Designing a minibinder for a Roadblock/LC7 domain protein

A surface that mixes alanines and serines with charged and hydrophobic side chains poses an awkward chemical problem: a partner must fit it closely while compensating for the water it strips from each polar group. The site considered here, on a Roadblock/LC7 domain protein from Teredinibacter turnerae, was such a surface. All structures below were computed rather than measured, and each effect on binding was a prediction drawn from the modelled interface.

The target sequence was: MKKIASDLIPIVEEHCKQLLQETSGVFTVVLATADGFDIASASIRGTDPAKIAAMSSSMMSICAAAADETHLGSTNGMTITSDKGLLYSTYIEINGLNYILCVIADSSVIQAQVIYRCNDLSKRLKFL

The starting minibinder, 67 residues long, was: SSSSSGGGSSSRARRAFRRFLRRARRHLRPLRRRILRSMKEDGPNESKRVALQNAERALRVVEELLR

Predicted structure:
């Protein structure tokens, strides 16, 4: 198993842009390593992808503790729902390594669409 | 004199919260260690420094609440 080659990063960023464009309400997409290191991103708002990546990684660790406490097994992801929108983070697998895909959207978004599009992106990147 | 059921519920809630905090620590400490290992083995960069800062901030909060 190996890390995403640097010459493939522009391709990964294009997939992030596609998710942003295809999902009404989404304004930021960040792909990160499981340890919170940003790899690729797309945004129509000013954003710090390193900050988003780091926060998602630490929060996923905290979610794992909650899953352990409530006997839910392995954590697949989390959603923050707020009055101005939502943040959805999920693990996705690329070349046998786990990554975090984080999507941030305004209140117009349909949450099921975000989940569907993230699963679709995961499938597209699995064969990268 | 005698404690109401509220007293028992409060103690149970406090114990459950502390158990959750210990589980959070159990996940966050390895995360911090892996970030530090990556900085040592592959070199530091801005993304790794931000990730470390965030993990350490989360750990600090958890450990203070456990005191």
């Amino acid at each position: 198993m190996k890390k995403i080659a640097s010459d493939l990063i522009p391709i990964v960023e294009e997939h992030c842009k596609q998710l942003l464009q295809e999902t009404s309400g989404v304004f930021t997409v960040v792909l990160a390593t499981a340890d919170g290191f940003d790899i690729a991103s797309a945004s129509i708002r000013g954003t710090d992808p390193a900050k988003i990546a780091a926060m998602s990684s630490s929060m996923m660790s905290i979610c794992a503790a909650a899953a352990d406490e409530t006997h839910l097994g392995s954590t697949n992801g989390m959603t923050i729902t707020s009055d101005k929108g939502l943040l959805y983070s999920t693990y996705i697998e690329i070349n046998g390594l786990n990554y975090i895909l984080c999507v941030i959207a305004d209140s117009s978004v349909i949450q099921a669409q975000v989940i569907y599009r993230c699963n679709d992106l995961s499938k597209r990147l699995k064969f990268l | 004199s005698s404690s109401s059921s509220g007293g028992g519920s409060s103690s149970r809630a406090r114990r459950a919260f502390r158990r959750f905090l210990r589980r959070a620590r159990r996940h966050l400490r390895p995360l911090r260690r892996r970030i530090l290992r990556s900085m040592k083995e592959d070199g530091p960069n801005e993304s790794k420094r931000v990730a470390l800062q965030n993990a350490e901030r989360a750990l600090r909060v958890v450990e203070e609440l456990l005191r």

Each mutant was made from the best design so far, called the current lead, and compared with it. All substitutions were in the binder.

The first mutant, R23K/H27R, was expected to bind more tightly than the starting design, which could not be placed reliably on the target. Both substitutions lay in the binder's first helix. Lys23 rested against target Ala65 and Asp68 and formed salt bridges with Asp68 and Glu69, while Arg27 lay across target Ser61, Ala64 and Ala65. Long basic side chains plausibly suited this patch, since their hydrocarbon stems can cover small residues while their tips approach carboxylates. Neither substitution could be credited alone, and the pair became the current lead.

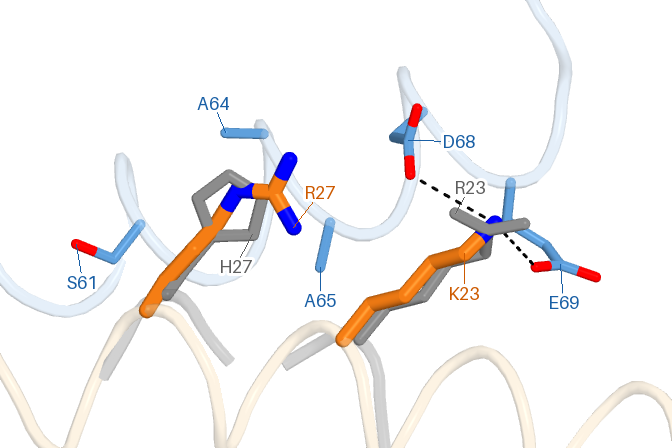
R23K/H27R, with old side chains in gray, new ones in orange, and target Ser61, Ala64, Ala65, Asp68 and Glu69 in blue. Dashes in these pictures mark polar contacts in a single prediction; only those that persist from model to model count as bonds in the text.

A51L, in the second helix, was predicted to be a far worse binder than the current lead. Ala51 had sat against target Phe37, and with leucine there the binder no longer had a dependable docked position. The likely inference was that the space beside the ring admitted a methyl group but nothing as large as leucine.

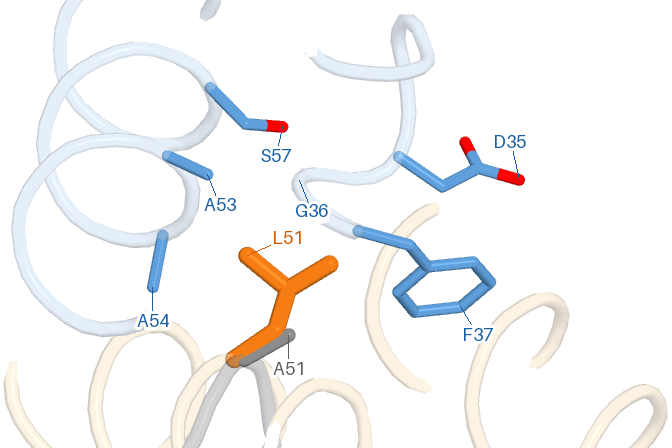
A51L laid onto the earlier design's pose, near target Asp35, Gly36, Phe37, Ala53, Ala54 and Ser57.

Introducing E46H into the second helix greatly increased the predicted affinity. Glu46 had made no lasting contact, whereas His46 formed a hydrogen bond with Asp48 in a target loop. Elsewhere, binder Arg27 gained a salt bridge with target Asp68. Exchanging a carboxylate for a possible hydrogen-bond donor may have turned repulsion from Asp48 into attraction. E46H was carried forward.

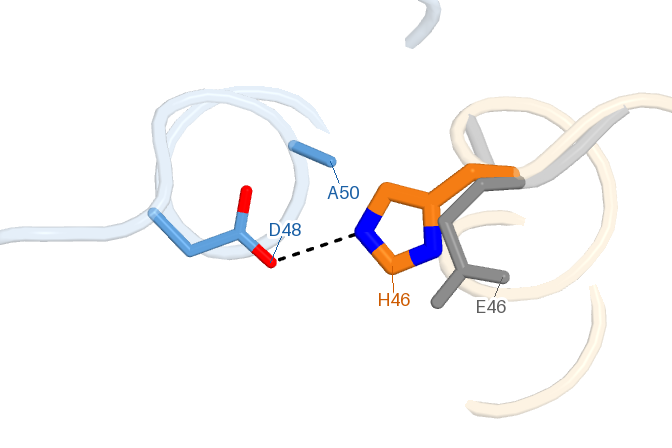
E46H beside target Asp48 and Ala50.

R27E was expected to bind more weakly than the current lead. Glu27 still touched target Ser61 and Ala64, but lacked arginine's contact with Ala65 and its salt bridge with Asp68. The charge reversal presumably set one acid against another.

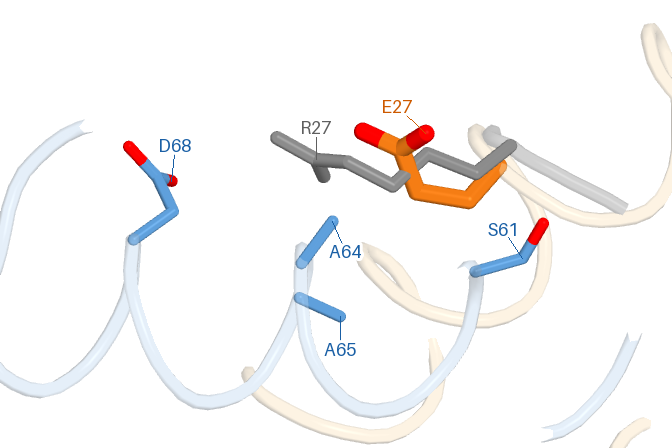
R27E beside target Ser61, Ala64, Ala65 and Asp68.

R27H, which restored the starting residue, was modelled as a worse binder than the current lead. His27 kept the packing on target Ser61, Ala64 and Ala65, but offered Asp68 a hydrogen bond in place of a salt bridge, and binder Lys23 lost its hold on that aspartate. A shorter, mostly neutral side chain seemed an incomplete replacement, and Arg27 stayed.

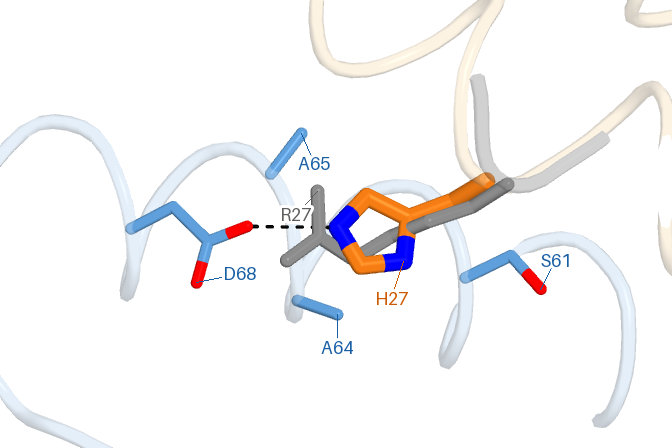
R27H beside target Ser61, Ala64, Ala65 and Asp68.

Introducing L31F into the first helix sharply decreased the computed affinity. Leu31 had leaned on target Asp35, and Phe31 reached Ser57 and Ser58 as well, but the salt bridge from binder Arg27 to target Asp68 disappeared. The rigid ring may have nudged the helix out of position, so touching more of the target did not mean fitting it better.

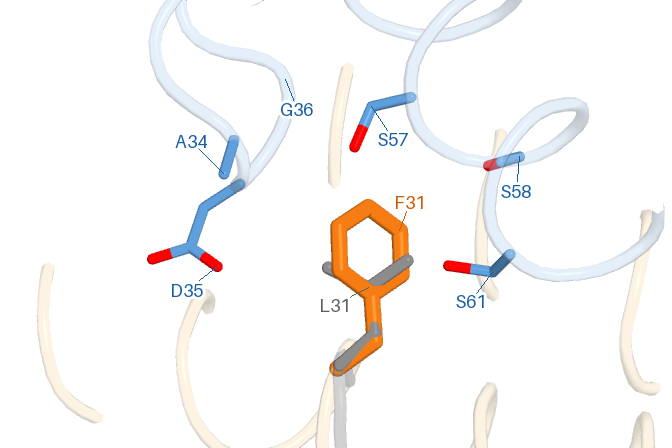
L31F near target Asp35, Gly36, Ser57, Ser58 and Ser61.

S38A/N54S, with a substitution in each helix, was expected to bind more tightly than the current lead. Ala38 met target Phe37 as serine had. Ser54 preserved asparagine's packing on target Ala54 and its hydrogen bond to Ser58, and added a hydrogen bond to the Ala54 backbone. Binder Leu28 now reached target Ser61, and the backbone of binder Ala55 hydrogen-bonded to target Ser58. Smaller side chains may have let the helices settle closer, although their separate contributions were unknown. Both joined the current lead.

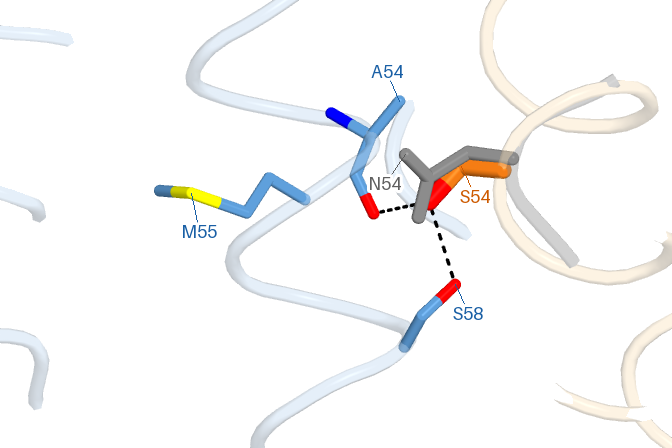
N54S beside target Ala54, Met55 and Ser58.

G8T, early in the first helix, was predicted to be about as good a binder as the current lead. Neither glycine nor threonine engaged the target consistently, and the substitution was not kept.

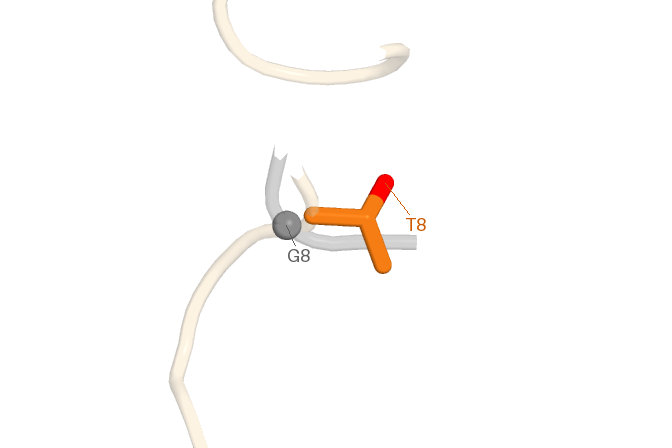
G8T, with no target residue close enough to be drawn.

Introducing F20V/R27M into the first helix greatly lowered the predicted affinity. Phe20 had spread over target Ile62, Ala65, Ala66 and Glu69, whereas Val20 reached only Glu69. Met27 retained only target Ser61, giving up Ala64, Ala65 and the salt bridge to Asp68. A new contact between binder Leu28 and target Ser58 evidently did not compensate. Hydrophobic coverage and charge pairing vanished together, so the cost could not be divided between them.

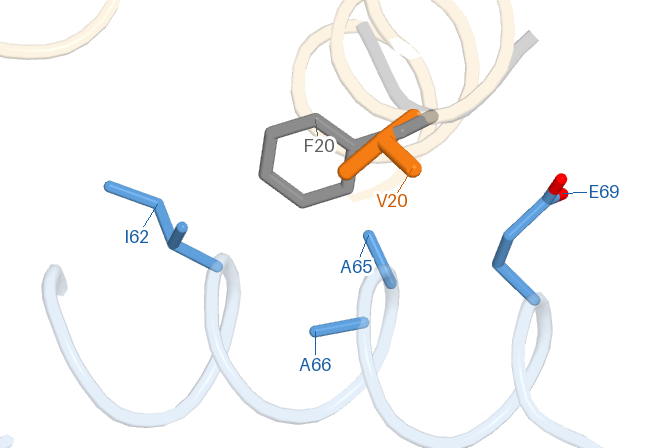
F20V beside target Ile62, Ala65, Ala66 and Glu69.

R34H/K48Y was expected to bind far more weakly than the current lead. In the first helix, Arg34 had formed a salt bridge with target Asp35, which His34 only grazed. In the second, Tyr48 lay against target Phe37 as lysine had. Binder Leu28 also left target Ser61. The missing salt bridge was a plausible cause, though the bulk of tyrosine could have contributed.

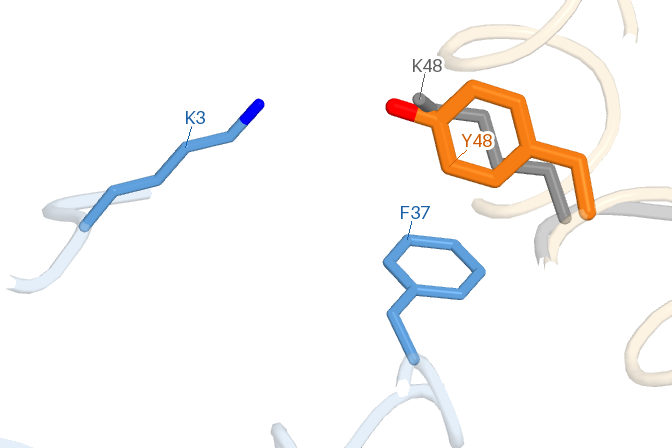
K48Y beside target Lys3 and Phe37.

S5P/V50A was modelled as roughly the equal of the current lead. Position 5, in the binder's N-terminal loop, had no stable contact either way. In the second helix, Val50 had touched target Ala50 and Lys51, and the new alanine kept only the former. Binder His46 gained packing against target Asp48, while binder Leu28 lost target Ser61. The current lead was retained.

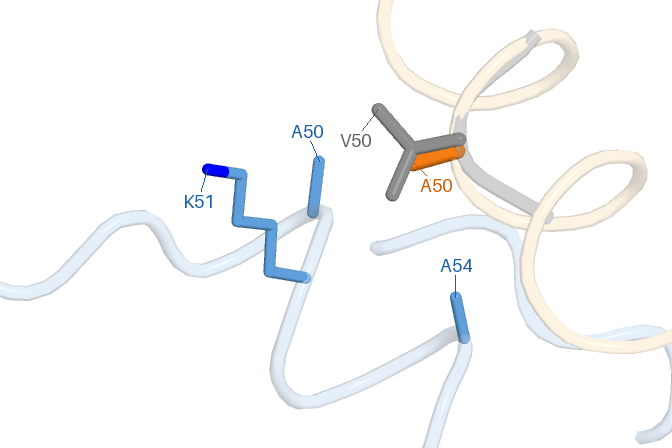
V50A from the S5P/V50A mutant, beside target Ala50, Lys51 and Ala54.

Introducing V50A alone left the computed affinity essentially unchanged and reproduced the same contact changes. This suggested that the proline had masked nothing and that valine's extra reach was dispensable. Val50 remained in the current lead.

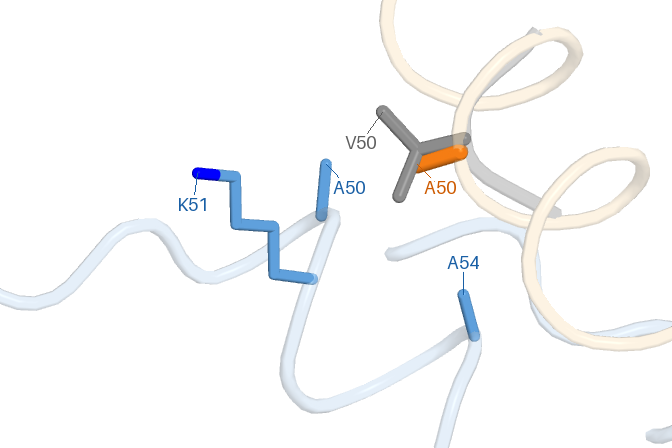
V50A alone, beside target Ala50, Lys51 and Ala54.

S2N/G8T was expected to bind about as tightly as the current lead. Neither loop position 2 nor helical position 8 held on to the target before or after, consistent with an N-terminal segment outside the interface. Neither substitution was adopted.

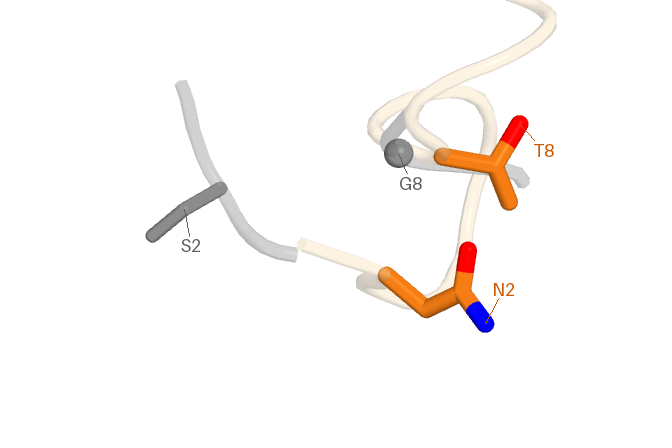
S2N/G8T, with the old binder laid onto the new pose and no target residue close enough to be drawn.

A16F/A38E, both in the first helix, was predicted to be a much poorer binder than the current lead. Phe16 pressed on target Glu69, which alanine had only brushed, and Glu38 remained against target Phe37. Meanwhile binder Phe20 lost target Glu69, binder Leu28 lost target Ser61, and the Arg27 salt bridge broke. The new ring may have displaced its neighbor one turn along, or a carboxylate may have been costly to bury against Phe37.

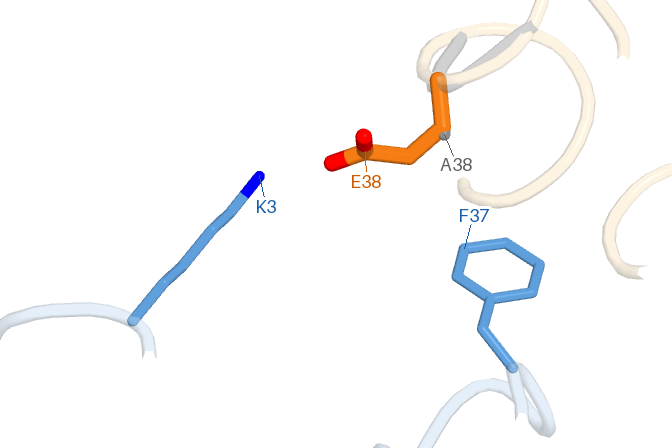
A38E beside target Lys3 and Phe37.

Introducing L31Y/I35V into the first helix steeply reduced the predicted affinity. Tyr31 extended leucine's contact with target Asp35 to Ser57 and Ser58, with hydrogen bonds to Ser57 and the Asp35 backbone. Val35 kept isoleucine's contact with target Phe37, and binder Leu28 gained target Ile62. However, the Arg27 salt bridge, the Ala55 backbone hydrogen bond and the contact of Phe20 with target Glu69 were all lost. The resemblance to L31F suggested that an aromatic ring here disturbed the wider fit, though a role for Val35 was not excluded.

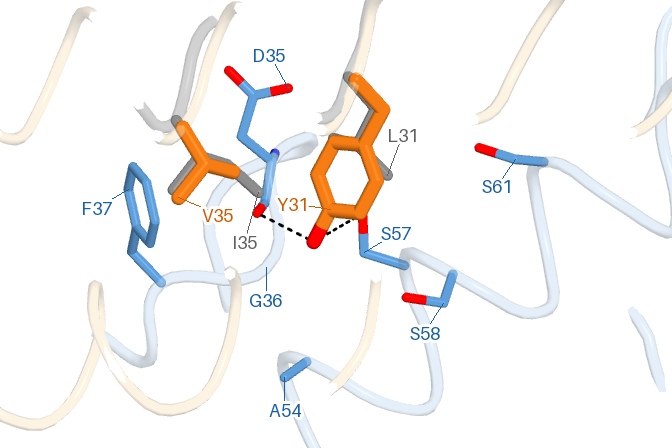
L31Y/I35V near target Asp35, Phe37, Ser57 and Ser58.

K23Y was expected to bind much more weakly than the current lead. Tyr23 lay against target Ala65, Asp68 and Glu69, but could not replace lysine's salt bridges to the acids. Because the packing survived and nothing else was substituted, the result pointed to positive charge as the important feature here.

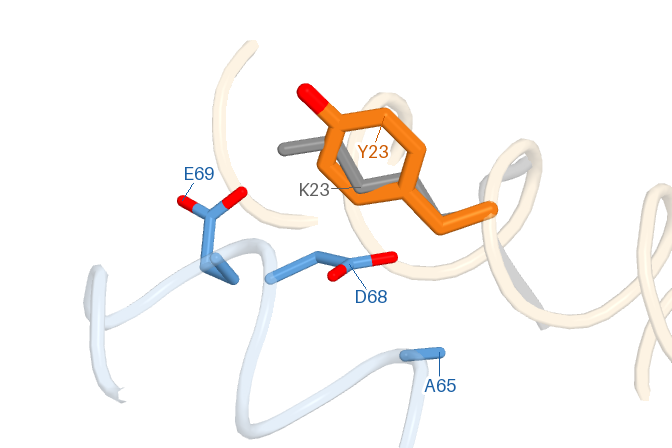
K23Y beside target Ala65, Asp68 and Glu69.

R19K/I35H, again in the first helix, was computed to be a far worse binder than the current lead. Lys19 touched target Glu69 without forming arginine's salt bridge. His35 stayed on target Phe37 and added a hydrogen bond to the backbone of target Asp35, a residue that binder Arg34 now also packed against. Yet binder Ala38 left Phe37, binder Leu28 left target Ser61, and the Arg27 salt bridge opened. Lysine's shorter reach, histidine's polarity beside the ring, or both could have been responsible.

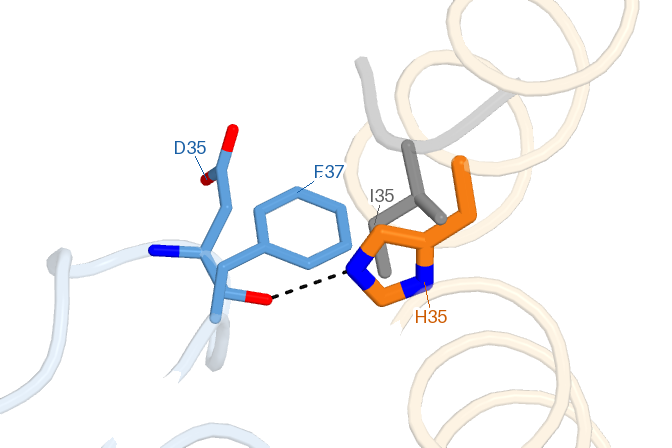
I35H beside target Asp35 and Phe37.

Introducing L28H/A58S, one in each helix, greatly decreased the modelled affinity. His28 met target Ser58 and Ile62 instead of Ser61. Binder Ala58 had skimmed target Ser58 and Ile62, and its replacement skimmed only the serine. The Arg27 salt bridge, the Ala55 backbone hydrogen bond and the contact of Phe20 with target Glu69 disappeared. More polar residues at these positions perhaps changed how the helices sat.

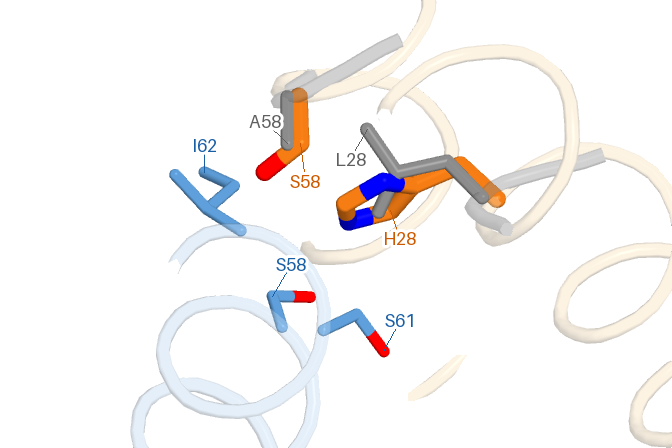
L28H/A58S beside target Ser58, Ser61 and Ile62.

H46N/S54Y, in the second helix, was expected to bind more weakly than the current lead. Asn46 lost histidine's hydrogen bond to target Asp48 and scarcely reached target Ala50. Tyr54 covered target Lys51, Ala54 and Met55 but lacked serine's hydrogen bonds. Binder Asp42 gained a salt bridge to target Lys3, and binder Leu28 and Ser47 gained packing on target Ser58 and Phe37 respectively, while binder Phe20 lost target Glu69. The new contacts apparently did not repay those given up.

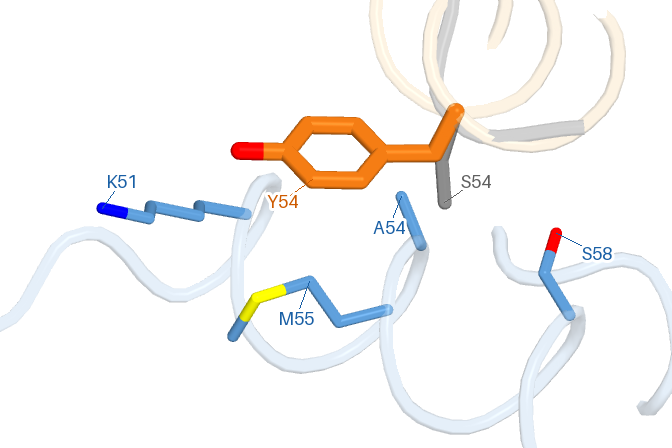
S54Y beside target Lys51, Ala54, Met55 and Ser58.

The best design overall therefore carried R23K/H27R/S38A/E46H/N54S. It was predicted to bind far better than the starting design, with a confidently modelled interface.

Its sequence was: SSSSSGGGSSSRARRAFRRFLRKARRRLRPLRRRILRAMKEDGPNHSKRVALQSAERALRVVEELLR

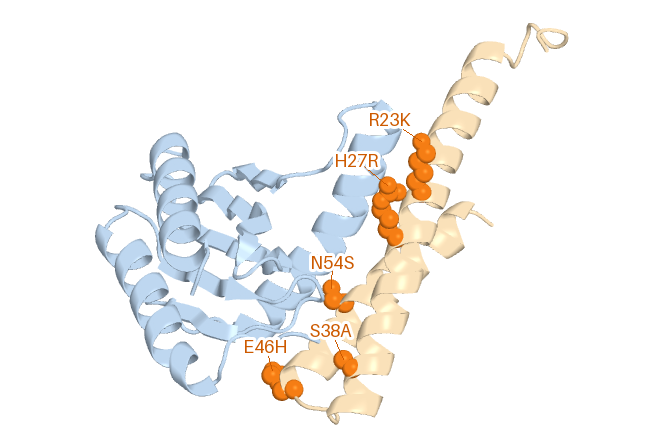
The final complex, with the target in pale blue, the binder in pale orange and the side chains that differ from the start as orange spheres.

Taken together, the predictions favored long, positively charged side chains facing target Asp68 and Glu69, supplied by binder Arg19, Lys23, Arg26 and Arg27, with binder Arg34 facing target Asp35. They favored hydrophobic residues sized to their places: binder Phe20 over target Ile62, Ala65 and Ala66, leucines at binder positions 28 and 31, and binder Ile35, Ala38 and Ala51 joining Lys48 around target Phe37. Along the second helix they favored compact hydrogen-bonding groups, with binder His46, Ser47 and Ser54 meeting target Asp48, Asp38 and Ser58 respectively. Several of these preferences rested only on paired substitutions, and those for Arg26 and Ser47 on contacts alone.

The predictions tolerated the changes tried near the binder's N terminus and at its position 50. They disfavored removing the positive charge at binder position 23 or 27, placing an acid at 46, and adding bulk at 31 or 51, even where a larger side chain made new contacts of its own.